# A minibinder against a Mucoromycotina kinase-like protein

A tryptophan stands out on one helix of the target, a kinase-like protein from Mucoromycotina. It belongs to a largely helical site, where aliphatic side chains and small residues form a nonpolar surface bordered by charged and aromatic ones. The starting design was a helical minibinder of 69 residues that laid its first two helices against this surface.

Target sequence: MQQVNGVPIYSDDPNSYFEGLNTQPTWFSAQGGVYKCRELSTNKEVAIKKYLVEEDSQYENMFVMPKELVENEIYSMTKCVHPNILELLAVYLHQEFVYLIMPLCTGGSLQQYVFEHHLTVGQLVYIIRSIASGLAKLHEYGYIHRDIKCDNIFLNQQDNSIVIGDFGVVSISPAADSSIEEAGVVLFWSPELVQQKIVNYKIDIWALGIVILEVLNGGKAPYEDEGLEEEEVNTLNRSIYKSIKTI

Starting binder sequence: MSEEEELKYEVLAALFAAVLAFYENGESEDIRKFFKKLIKALENFDEDDEDFVKALLKAFEEFIKEAKK

Predicted structure:
């Protein structure tokens, strides 16, 4: 049986083992869909991320995910096993698709949660510590997440854990990967990423700061709907810092 | 504003100030030390303790001074 860092890789048709893949995706992402599925053998719910990785005339309107990005996602998730990093359970390579099997986080995203609920100070501290712990692990292994935001932070209600997800644009430091420099939301990009398109660990620390502001602002990033230019983003972020200090 | 809301904003302000200060003044190689410091500071959190917020801010100011060396 093939595997990557102890995570099994199968070539079977995942539809033989999971119910729910032949429907519409439950959640859409920029690079493909995520399906809420049920594993037939255990009756347990899972999330399955499905990528098209080879061109096919049947799927000519689908985005073809660069194989390097899929590999980075698989390797980062399998190397960075941590309570605050979303676990990769298995991979299926079938026909033109790659399927990533993950636990279903029934609490949804942090963005959904803070939109509907107020956080206590204790909950806030727990969430920030959880994200920092996951980032510390990722960076220890030389990876940069590059897309830290509230809707990529998931709540696992089964054990009340906070996990970082969506490794679809992860980079290997110190190398910059310019092919994915336009990934993520520009507001979360550090000033040097916006200005110089340089990829380094500080990208994730800047994004953590913006998550703190998202939580304060009910799950919305400051000025998220305004289509800002690079200089406007930098100025805005500094003014937000000053506003927080005056409260 | 209630005392609980005021504490929440003070904690958020301290965390954001630490992140921004490290971002502006820290080195990329020091980011793992920053996360370890942040995690350690947050492990000792007591939401009823005003001295916690002051200690958090002081710890990060000292860390940033050390990172500039």
């Amino acid at each position: 049986m093939q595997q990557v860092n102890g995570v099994p890789i199968y070539s079977d048709d995942p539809n033989s083992y999971f119910e729910g893949l032949n429907t519409q995706p439950t959640w859409f992402s920029a690079q493909g869909g995520v399906y809420k599925c049920r594993e037939l053998s255990t009756n347990k719910e899972v999330a399955i991320k499905k990528y098209l990785v080879e061109e096919d005339s049947q799927y000519e309107n689908m985005f073809v995910m660069p194989k390097e990005l899929v590999e980075n996602e698989i390797y980062s998730m399998t190397k960075c096993v941590h309570p605050n990093i979303l676990e990769l359970l298995a991979v299926y390579l079938h026909q033109e698709f790659v399927y990533l099997i993950m636990p279903l986080c029934t609490g949804g995203s942090l963005q959904q949660y803070v939109f509907e609920h107020h956080l206590t100070v204790g909950q806030l501290v727990y969430i920030i510590r959880s994200i920092a712990s996951g980032l510390a692990k990722l960076h220890e292994y030389g990876y940069i997440h590059r897309d830290i935001k509230c809707d990529n932070i998931f709540l696992n209600q089964q054990d009340n854990s906070i996990v970082i997800g969506d490794f679809g644009v992860v980079s290997i430091s110190p190398a910059a990967d310019s092919s994915i420099e336009e990934a993520g939301v520009v507001l979360f990009w550090s000033p040097e990423l916006v200005q110089q398109k340089i990829v380094n660990y500080k990208i994730d620390i800047w994004a953590l700061g913006i998550v703190i502001l998202e939580v304060l602002n009910g799950g919305k990033a400051p000025y998220e709907d305004e289509g800002l230019e690079e200089e406007e983003v930098n100025t805005l972020n500094r003014s937000i810092y000053k506003s927080i200090k005056t409260i | 504003m209630s005392e609980e809301e005021e504490l929440k904003y003070e904690v958020l302000a301290a965390l954001f100030a630490a992140v921004l200060a490290f971002y502006e003044n820290g080195e990329s190689e020091d980011i793992r030390k920053f996360f370890k410091k942040l995690i350690k500071a947050l492990e000792n959190f007591d939401e009823d303790d005003e001295d916690f917020v002051k200690a958090l801010l002081k710890a990060f100011e000292e860390f940033i001074k050390e990172a500039k060396k």

Every structure and outcome here reflects how a computer model saw the interface, and none was measured in a laboratory. Each mutant was made from the template, meaning the best design so far, and compared with it. Residues numbered above 100 are the target's, and all others are the binder's.

## The start of helix 2, and helix 3

S28->E with R32->V gave a far better predicted binder. S28 had made no steady contact, whereas E28 hydrogen-bonded to the target's S173 and both packed and made a backbone hydrogen bond with Y201. R32 had only grazed H139 and Y201, while the compact V32 settled against H139 and E140. Nearby, V19 gained L208, Y23 gained I205, and G26 made a backbone hydrogen bond to Y201. A longer polar reach at 28 and closer packing at 32 may both have helped. This mutant became the template.

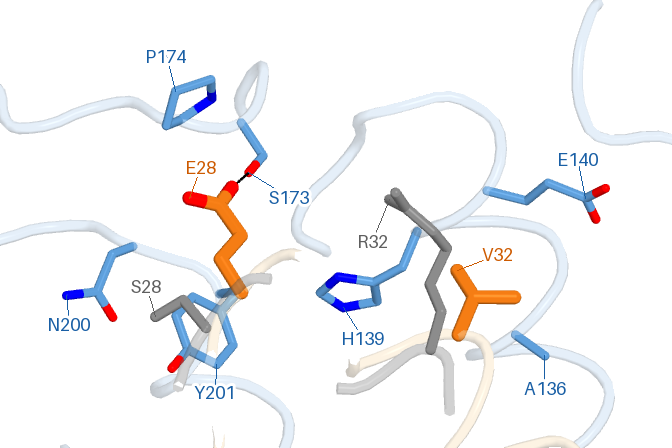
S28->E and R32->V near the target's H139, E140, S173 and Y201, with old side chains gray, new ones orange and target residues blue. Dashes in these pictures mark polar contacts in a single prediction; the description keeps to bonds found in a majority of the models.

A59->L, in helix 3, made a predicted binder that was neither better nor poorer. Neither side chain held a contact with the target, and the binder's F52 picking up V125 brought no evident benefit. The template was kept.

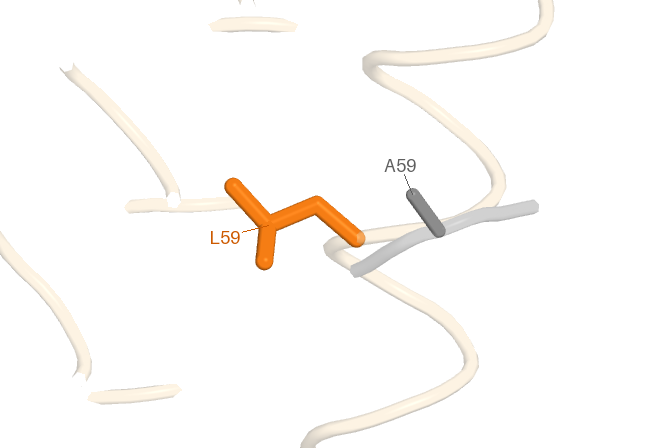
A59->L, with no target residue close enough to be drawn.

## The V121 end and the middle of helix 1

With E4->Y and F45->V, the mutant was a far poorer predicted binder and was discarded. The model could not place it reliably on the target. E4, in helix 1, had merely brushed T120 and V121, but F45, in the loop after helix 2, had covered V121 and V125. Losing that broad ring is a plausible cause, although the tyrosine may have contributed.

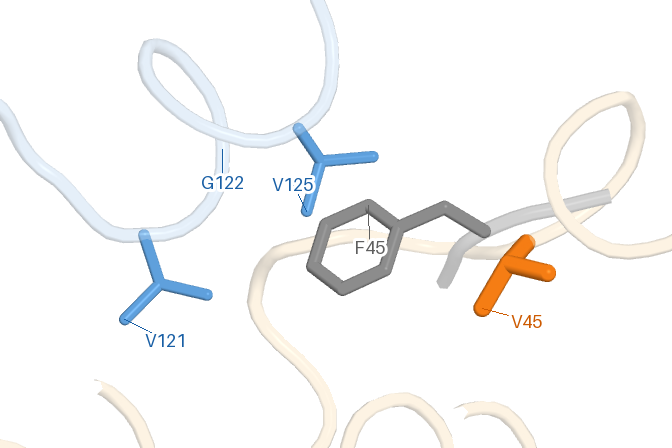
F45->V beside the target's V121, G122 and V125.

L20->W and E43->W also produced a far poorer predicted binder, with no dependable binding mode. L20 had rested on the target's W206 and Y241, and E43, in helix 2, had lain against R129. A bulky indole could have crowded either spot, and the second also removed a negative charge beside an arginine. Neither was retained.

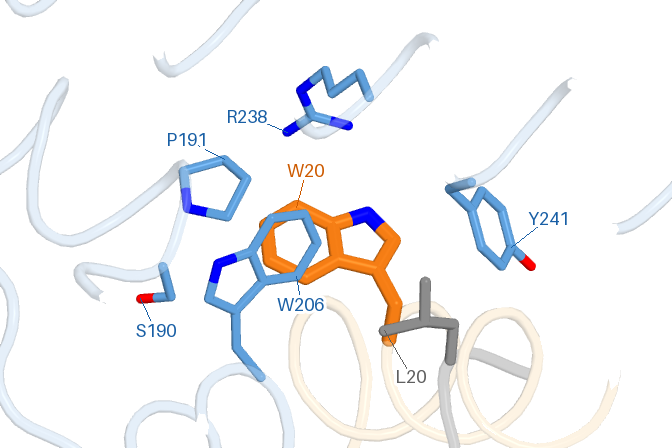
L20->W laid onto the earlier design's pose, near the target's W206, R238 and Y241.

The combination of F16->H, L20->M, N44->E and F45->N was a far poorer predicted binder, and was dropped. Its position on the target was uncertain, so only the old contacts offered clues. F16 had occupied a nonpolar patch of G209, L213, I240, Y241 and I244, with L20 alongside on W206 and Y241. N44 had no stable partner, and F45 had covered V121 and V125. Making both phenylalanines polar probably cost hydrophobic packing at separate ends of the site.

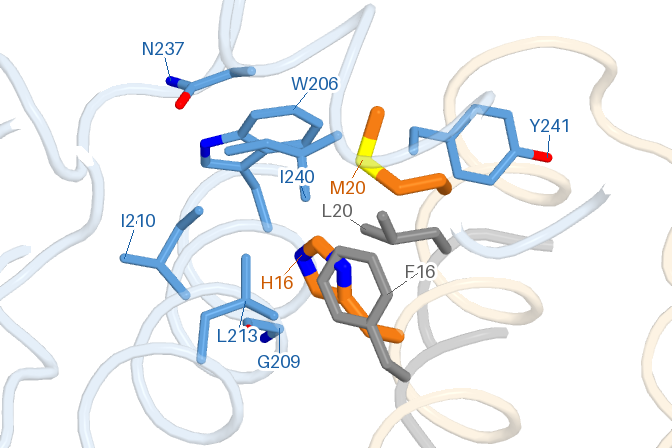
F16->H and L20->M laid onto the earlier design's pose, near the target's W206, G209, L213 and Y241.

## R129 and the surface around W206

E43->D alone yielded a better predicted binder. Glutamate had packed against the target's R129, but aspartate formed a salt bridge with it. Since the charge was unchanged, the shorter side chain presumably placed its carboxylate better against the guanidinium group. D43 entered the template.

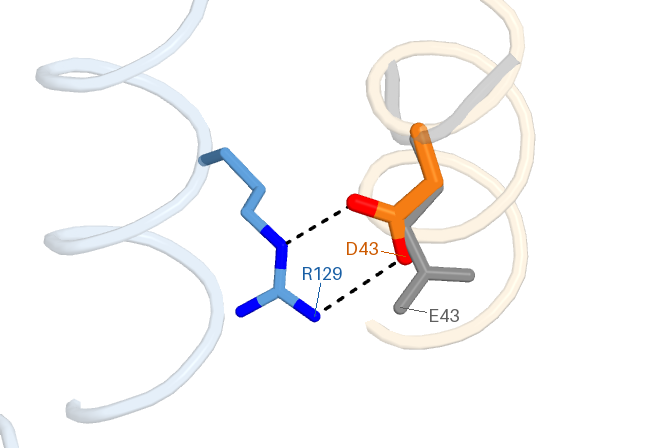
E43->D next to the target's R129.

After L20->Q and E24->R, the mutant was about as good a predicted binder as the template. Both original residues had touched Y241. Q20 only skimmed W206, and R24 found no lasting partner. Elsewhere, K36 gained a salt bridge with E140, G26 moved its backbone hydrogen bond from Y201 to K202, E28 lost its backbone bond to Y201, and F16 lost I244. Either the Y241 contacts mattered little or the gains offset the losses. The template stayed.

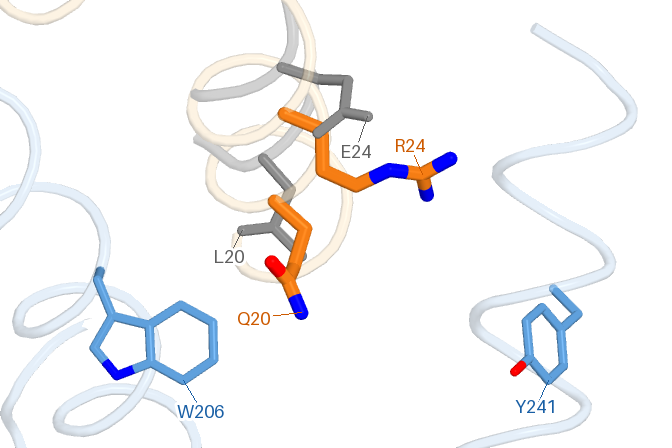
L20->Q and E24->R near the target's W206 and Y241.

## The nonpolar centre and its aromatic edge

A far poorer predicted binder came from L15->V with L38->F. Locally, little looked amiss: V15 kept the leucine's contact with I128 and added I212, while F38 kept A132 and added I128. However, L12 lost L124, V19 lost L208 and Y23 lost I205, all along helix 1. The larger ring or the shorter valine may have changed how that helix sat. The pair was not kept.

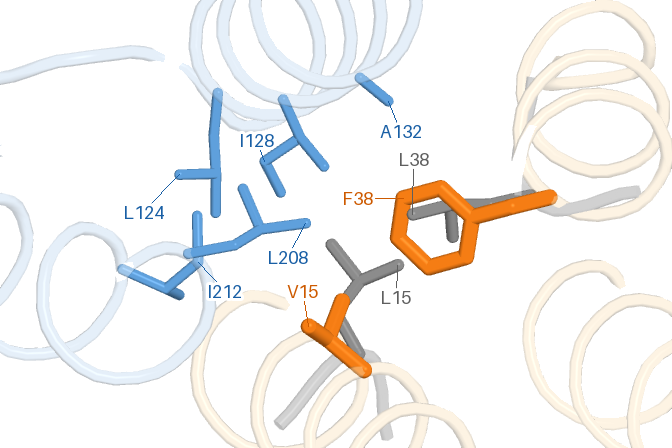
L15->V and L38->F near the target's I128, A132 and I212.

L20->I and Y23->V left the mutant a poorer predicted binder, so the template stood. I20 retained Y241 and added W206, and V19 gained G209. Y23 had stretched across S190, P191, E192, K202, I205 and W206, and had hydrogen-bonded to E192. V23 kept the backbone hydrogen bond to K202 and the packing on I205 and W206, but could not reach the loop residue S190 or its neighbours. That lost reach seemed the likelier cause.

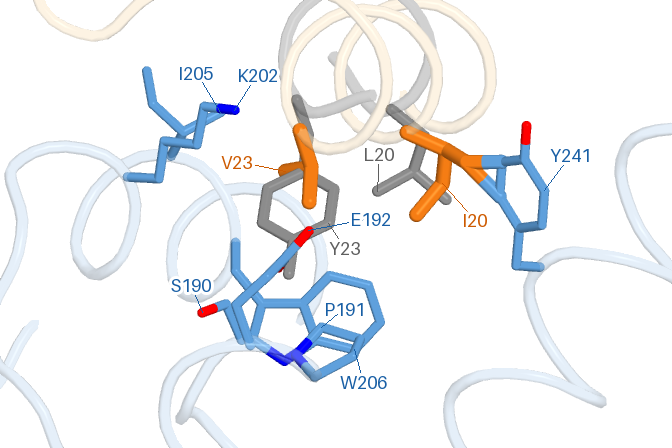
L20->I and Y23->V near the target's P191, E192, W206 and Y241.

Together, L7->K, L20->M, F35->L and I39->V made a better predicted binder. K7 barely reached V121, on which L7 had packed. The flexible M20 traded Y241 for W206, G209 and I244. In helix 2, L35 gave up H139 but kept A132, L135, A136 and I205, and V39 preserved the isoleucine's contacts with R129, A132 and S133.

The surroundings shifted too. G26 switched its backbone hydrogen bond from Y201 to K202, E28 bonded to the backbone of Y201, and I31 gained K202, while L12 lost I212 and L15 lost I128. Methionine's fit and the smaller helix 2 residues were possible explanations, but none was isolated. All four mutations passed into the template.

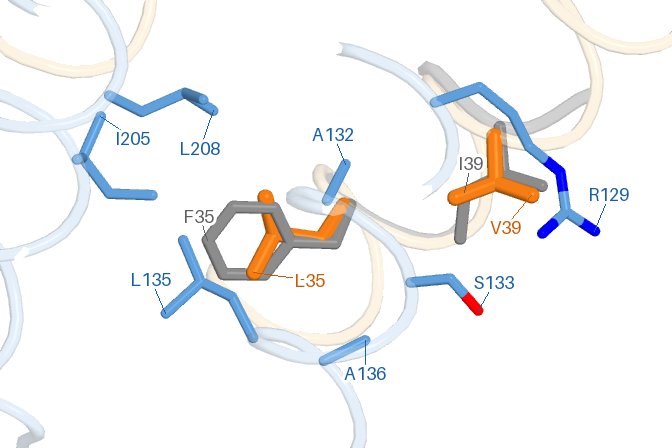
F35->L and I39->V near the target's R129, A132, L135 and A136.

## The rim at Y201 and K202

The mutant carrying L12->I, Y23->N, E28->A and V39->A was a poorer predicted binder. I12 still packed on L124 and L216, but the other three residues covered less of the target. N23 kept only the backbone hydrogen bond to K202, losing the tyrosine's ring packing and its bond to E192. A28 touched Y201 without the glutamate's hydrogen bond or its contacts with N200 and K202. A39 held S133 but not R129 or A132. K8 also lost L124, and F34 gaining I205 apparently could not compensate. The mutant was set aside.

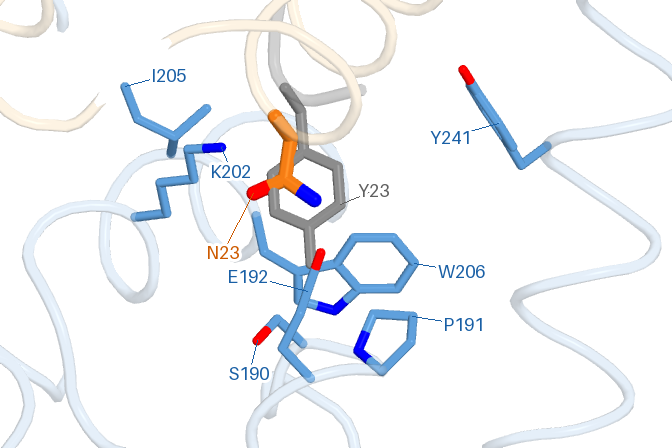
Y23->N near the target's P191, E192, K202 and W206.

V19->N with I31->A gave a comparable predicted binder, and the template was unchanged. V19 had packed on I205 and L208. N19 kept L208 and hydrogen-bonded to the backbone of I205, which may have eased the cost of putting an amide there. A31 made only glancing contacts where I31 had packed on H139, Y201, K202 and I205. M20 lost G209, but F34 gained I205 and F16 gained I240, perhaps making up the difference.

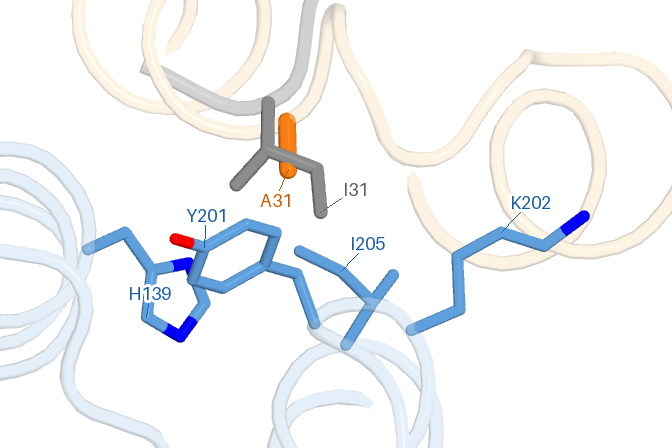
I31->A near the target's H139, Y201, K202 and I205.

## Helix 2 over A132

L38->M resulted in an equally good predicted binder, and was not adopted. Methionine packed on the target's A132 just as leucine had, and L15 regained I128. A flexible nonpolar side chain of similar size appeared to serve the same purpose.

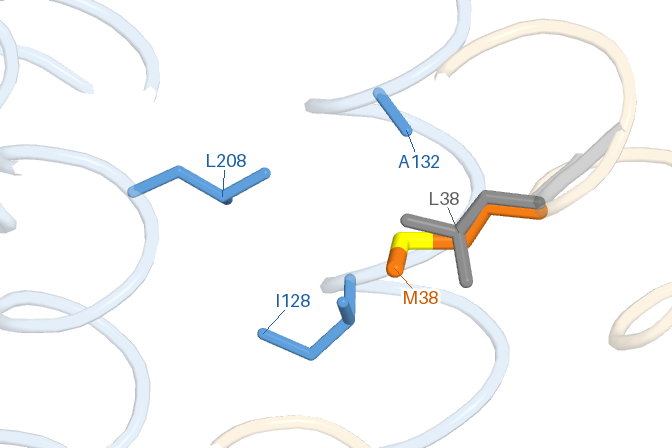
L38->M near the target's I128, A132 and L208.

Neither a better nor a poorer predicted binder emerged from F16->W and L35->F. W16 covered the same G209, L213 and I244 as phenylalanine. Glycine has no side chain, so G209 probably left room for either ring. F35 added H139 to the leucine's contacts. The hydrogen bonds of G26 and E28 rearranged around Y201, K202 and S173, and I31 lost K202. The extra bulk brought no net gain, and the template remained.

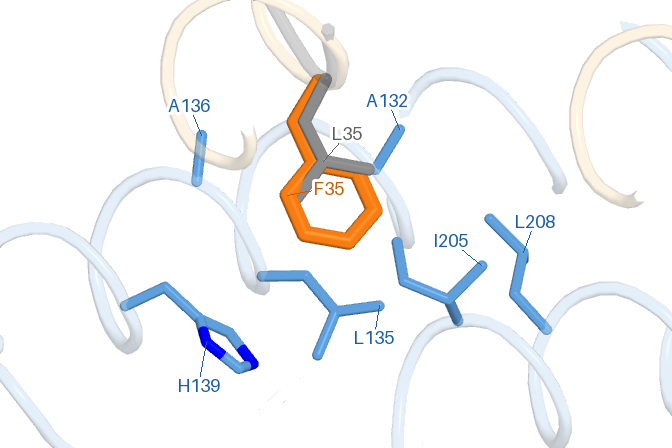
L35->F near the target's A132, L135, A136 and H139.

Y23->L, F34->W, L38->W and D43->W added up to a far poorer predicted binder, for which no reliable placement was found. Leucine could not supply the hydrogen bond from Y23 to E192, and tryptophan could not replace the salt bridge from D43 to R129. F34 had scarcely touched I205, and L38 had packed on A132, so indoles there may have crowded the space between the helices. None of these mutations was carried forward.

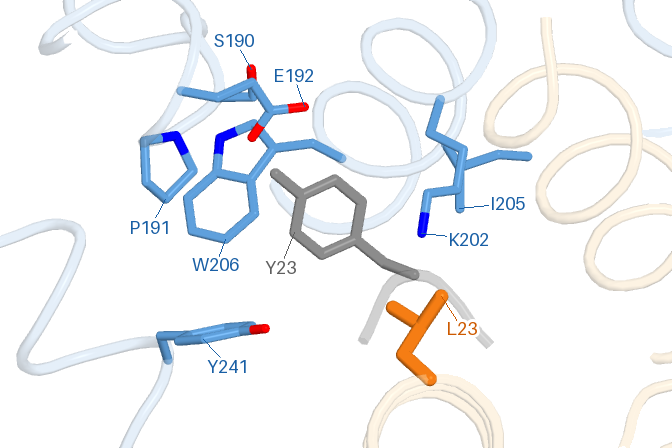
Y23->L laid onto the earlier design's pose, near the target's P191, E192, K202 and W206.

## Helix 1 along I128 and I212

L15->I and E47->P produced a better predicted binder. L15 had been making only faint contact with I128 and I212, whereas I15 packed on I128. In the loop, P47 gave up the glutamate's contact with V121. Meanwhile Y9 gained L216, F16 gained I212 and F45 gained G122. Isoleucine's shape may have seated helix 1 more closely, and proline may have stiffened the loop, though their effects were not separated. This mutant became the template.

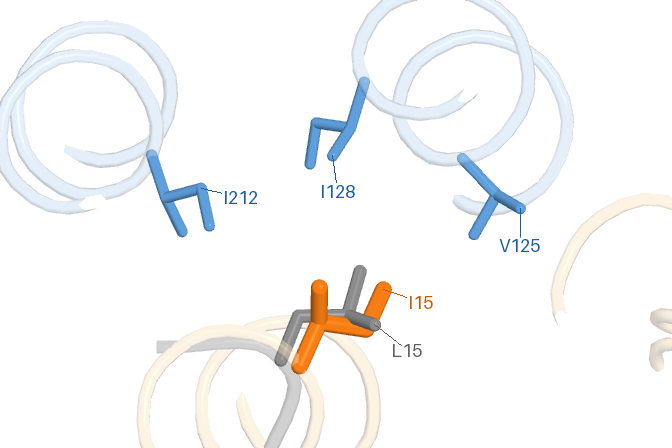
L15->I near the target's V125, I128 and I212.

With V11->F and F16->H, the result was a poorer predicted binder, and neither mutation was kept. F11 packed on V121 as valine had. H16 retained G209, I212, L213 and I244 and even added a hydrogen bond to the backbone of G209, but I15 lost I128. Burying a polar imidazole in this nonpolar patch may have cost more than the bond repaid, or the larger F11 may have nudged the helix.

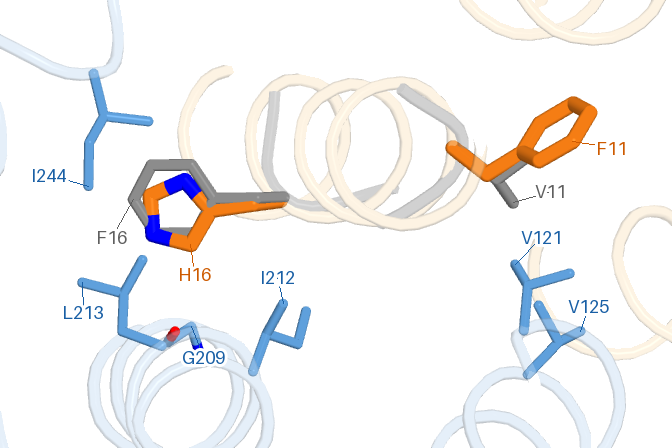
V11->F and F16->H near the target's V121, G209, I212 and L213.

## The complete interface

The best design carried L7->K, L15->I, L20->M, S28->E, R32->V, F35->L, I39->V, E43->D and E47->P. It was a far better predicted binder than the starting design, and its interface was modelled with confidence.

Final binder sequence: MSEEEEKKYEVLAAIFAAVMAFYENGEEEDIVKFLKKLVKALDNFDPDDEDFVKALLKAFEEFIKEAKK

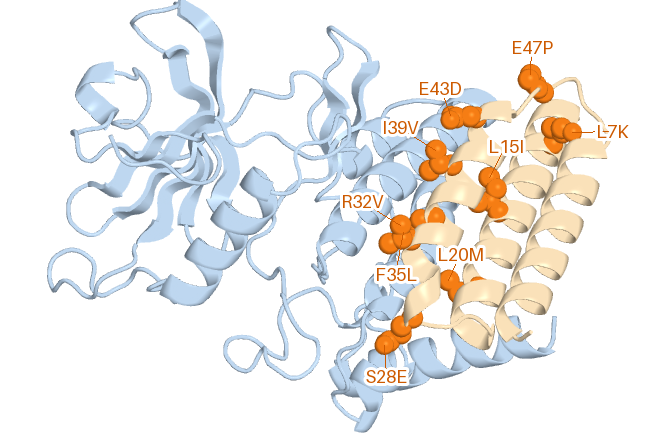
The whole final complex, with the target pale blue, the binder pale orange and the side chains that differ from the start as orange spheres.

The predictions favored a nonpolar centre built from side chains of moderate size. On helix 1, this meant L12 against L124 and L216, I15 against I128, M20 against W206 and G209, and phenylalanine or tryptophan at 16 over G209, L213 and I244. On helix 2, L35, V39 and L42 covered the target's helix from V125 to A136, with leucine or methionine acceptable at 38.

At the edges, the favored designs had a tyrosine at 23 reaching E192, a glutamate at 28 bonding to Y201, a valine at 32 against H139 and E140, and a phenylalanine at 45 over V121 and V125. Aspartate at 43, paired with R129, was the only gain traced to a single mutation.

The predictions argued against replacing Y23 or F45 with smaller residues, and against histidine at 16, aromatic rings at 38 and tryptophan at 43. Each was tested only alongside other mutations, so these cautions remain inferences.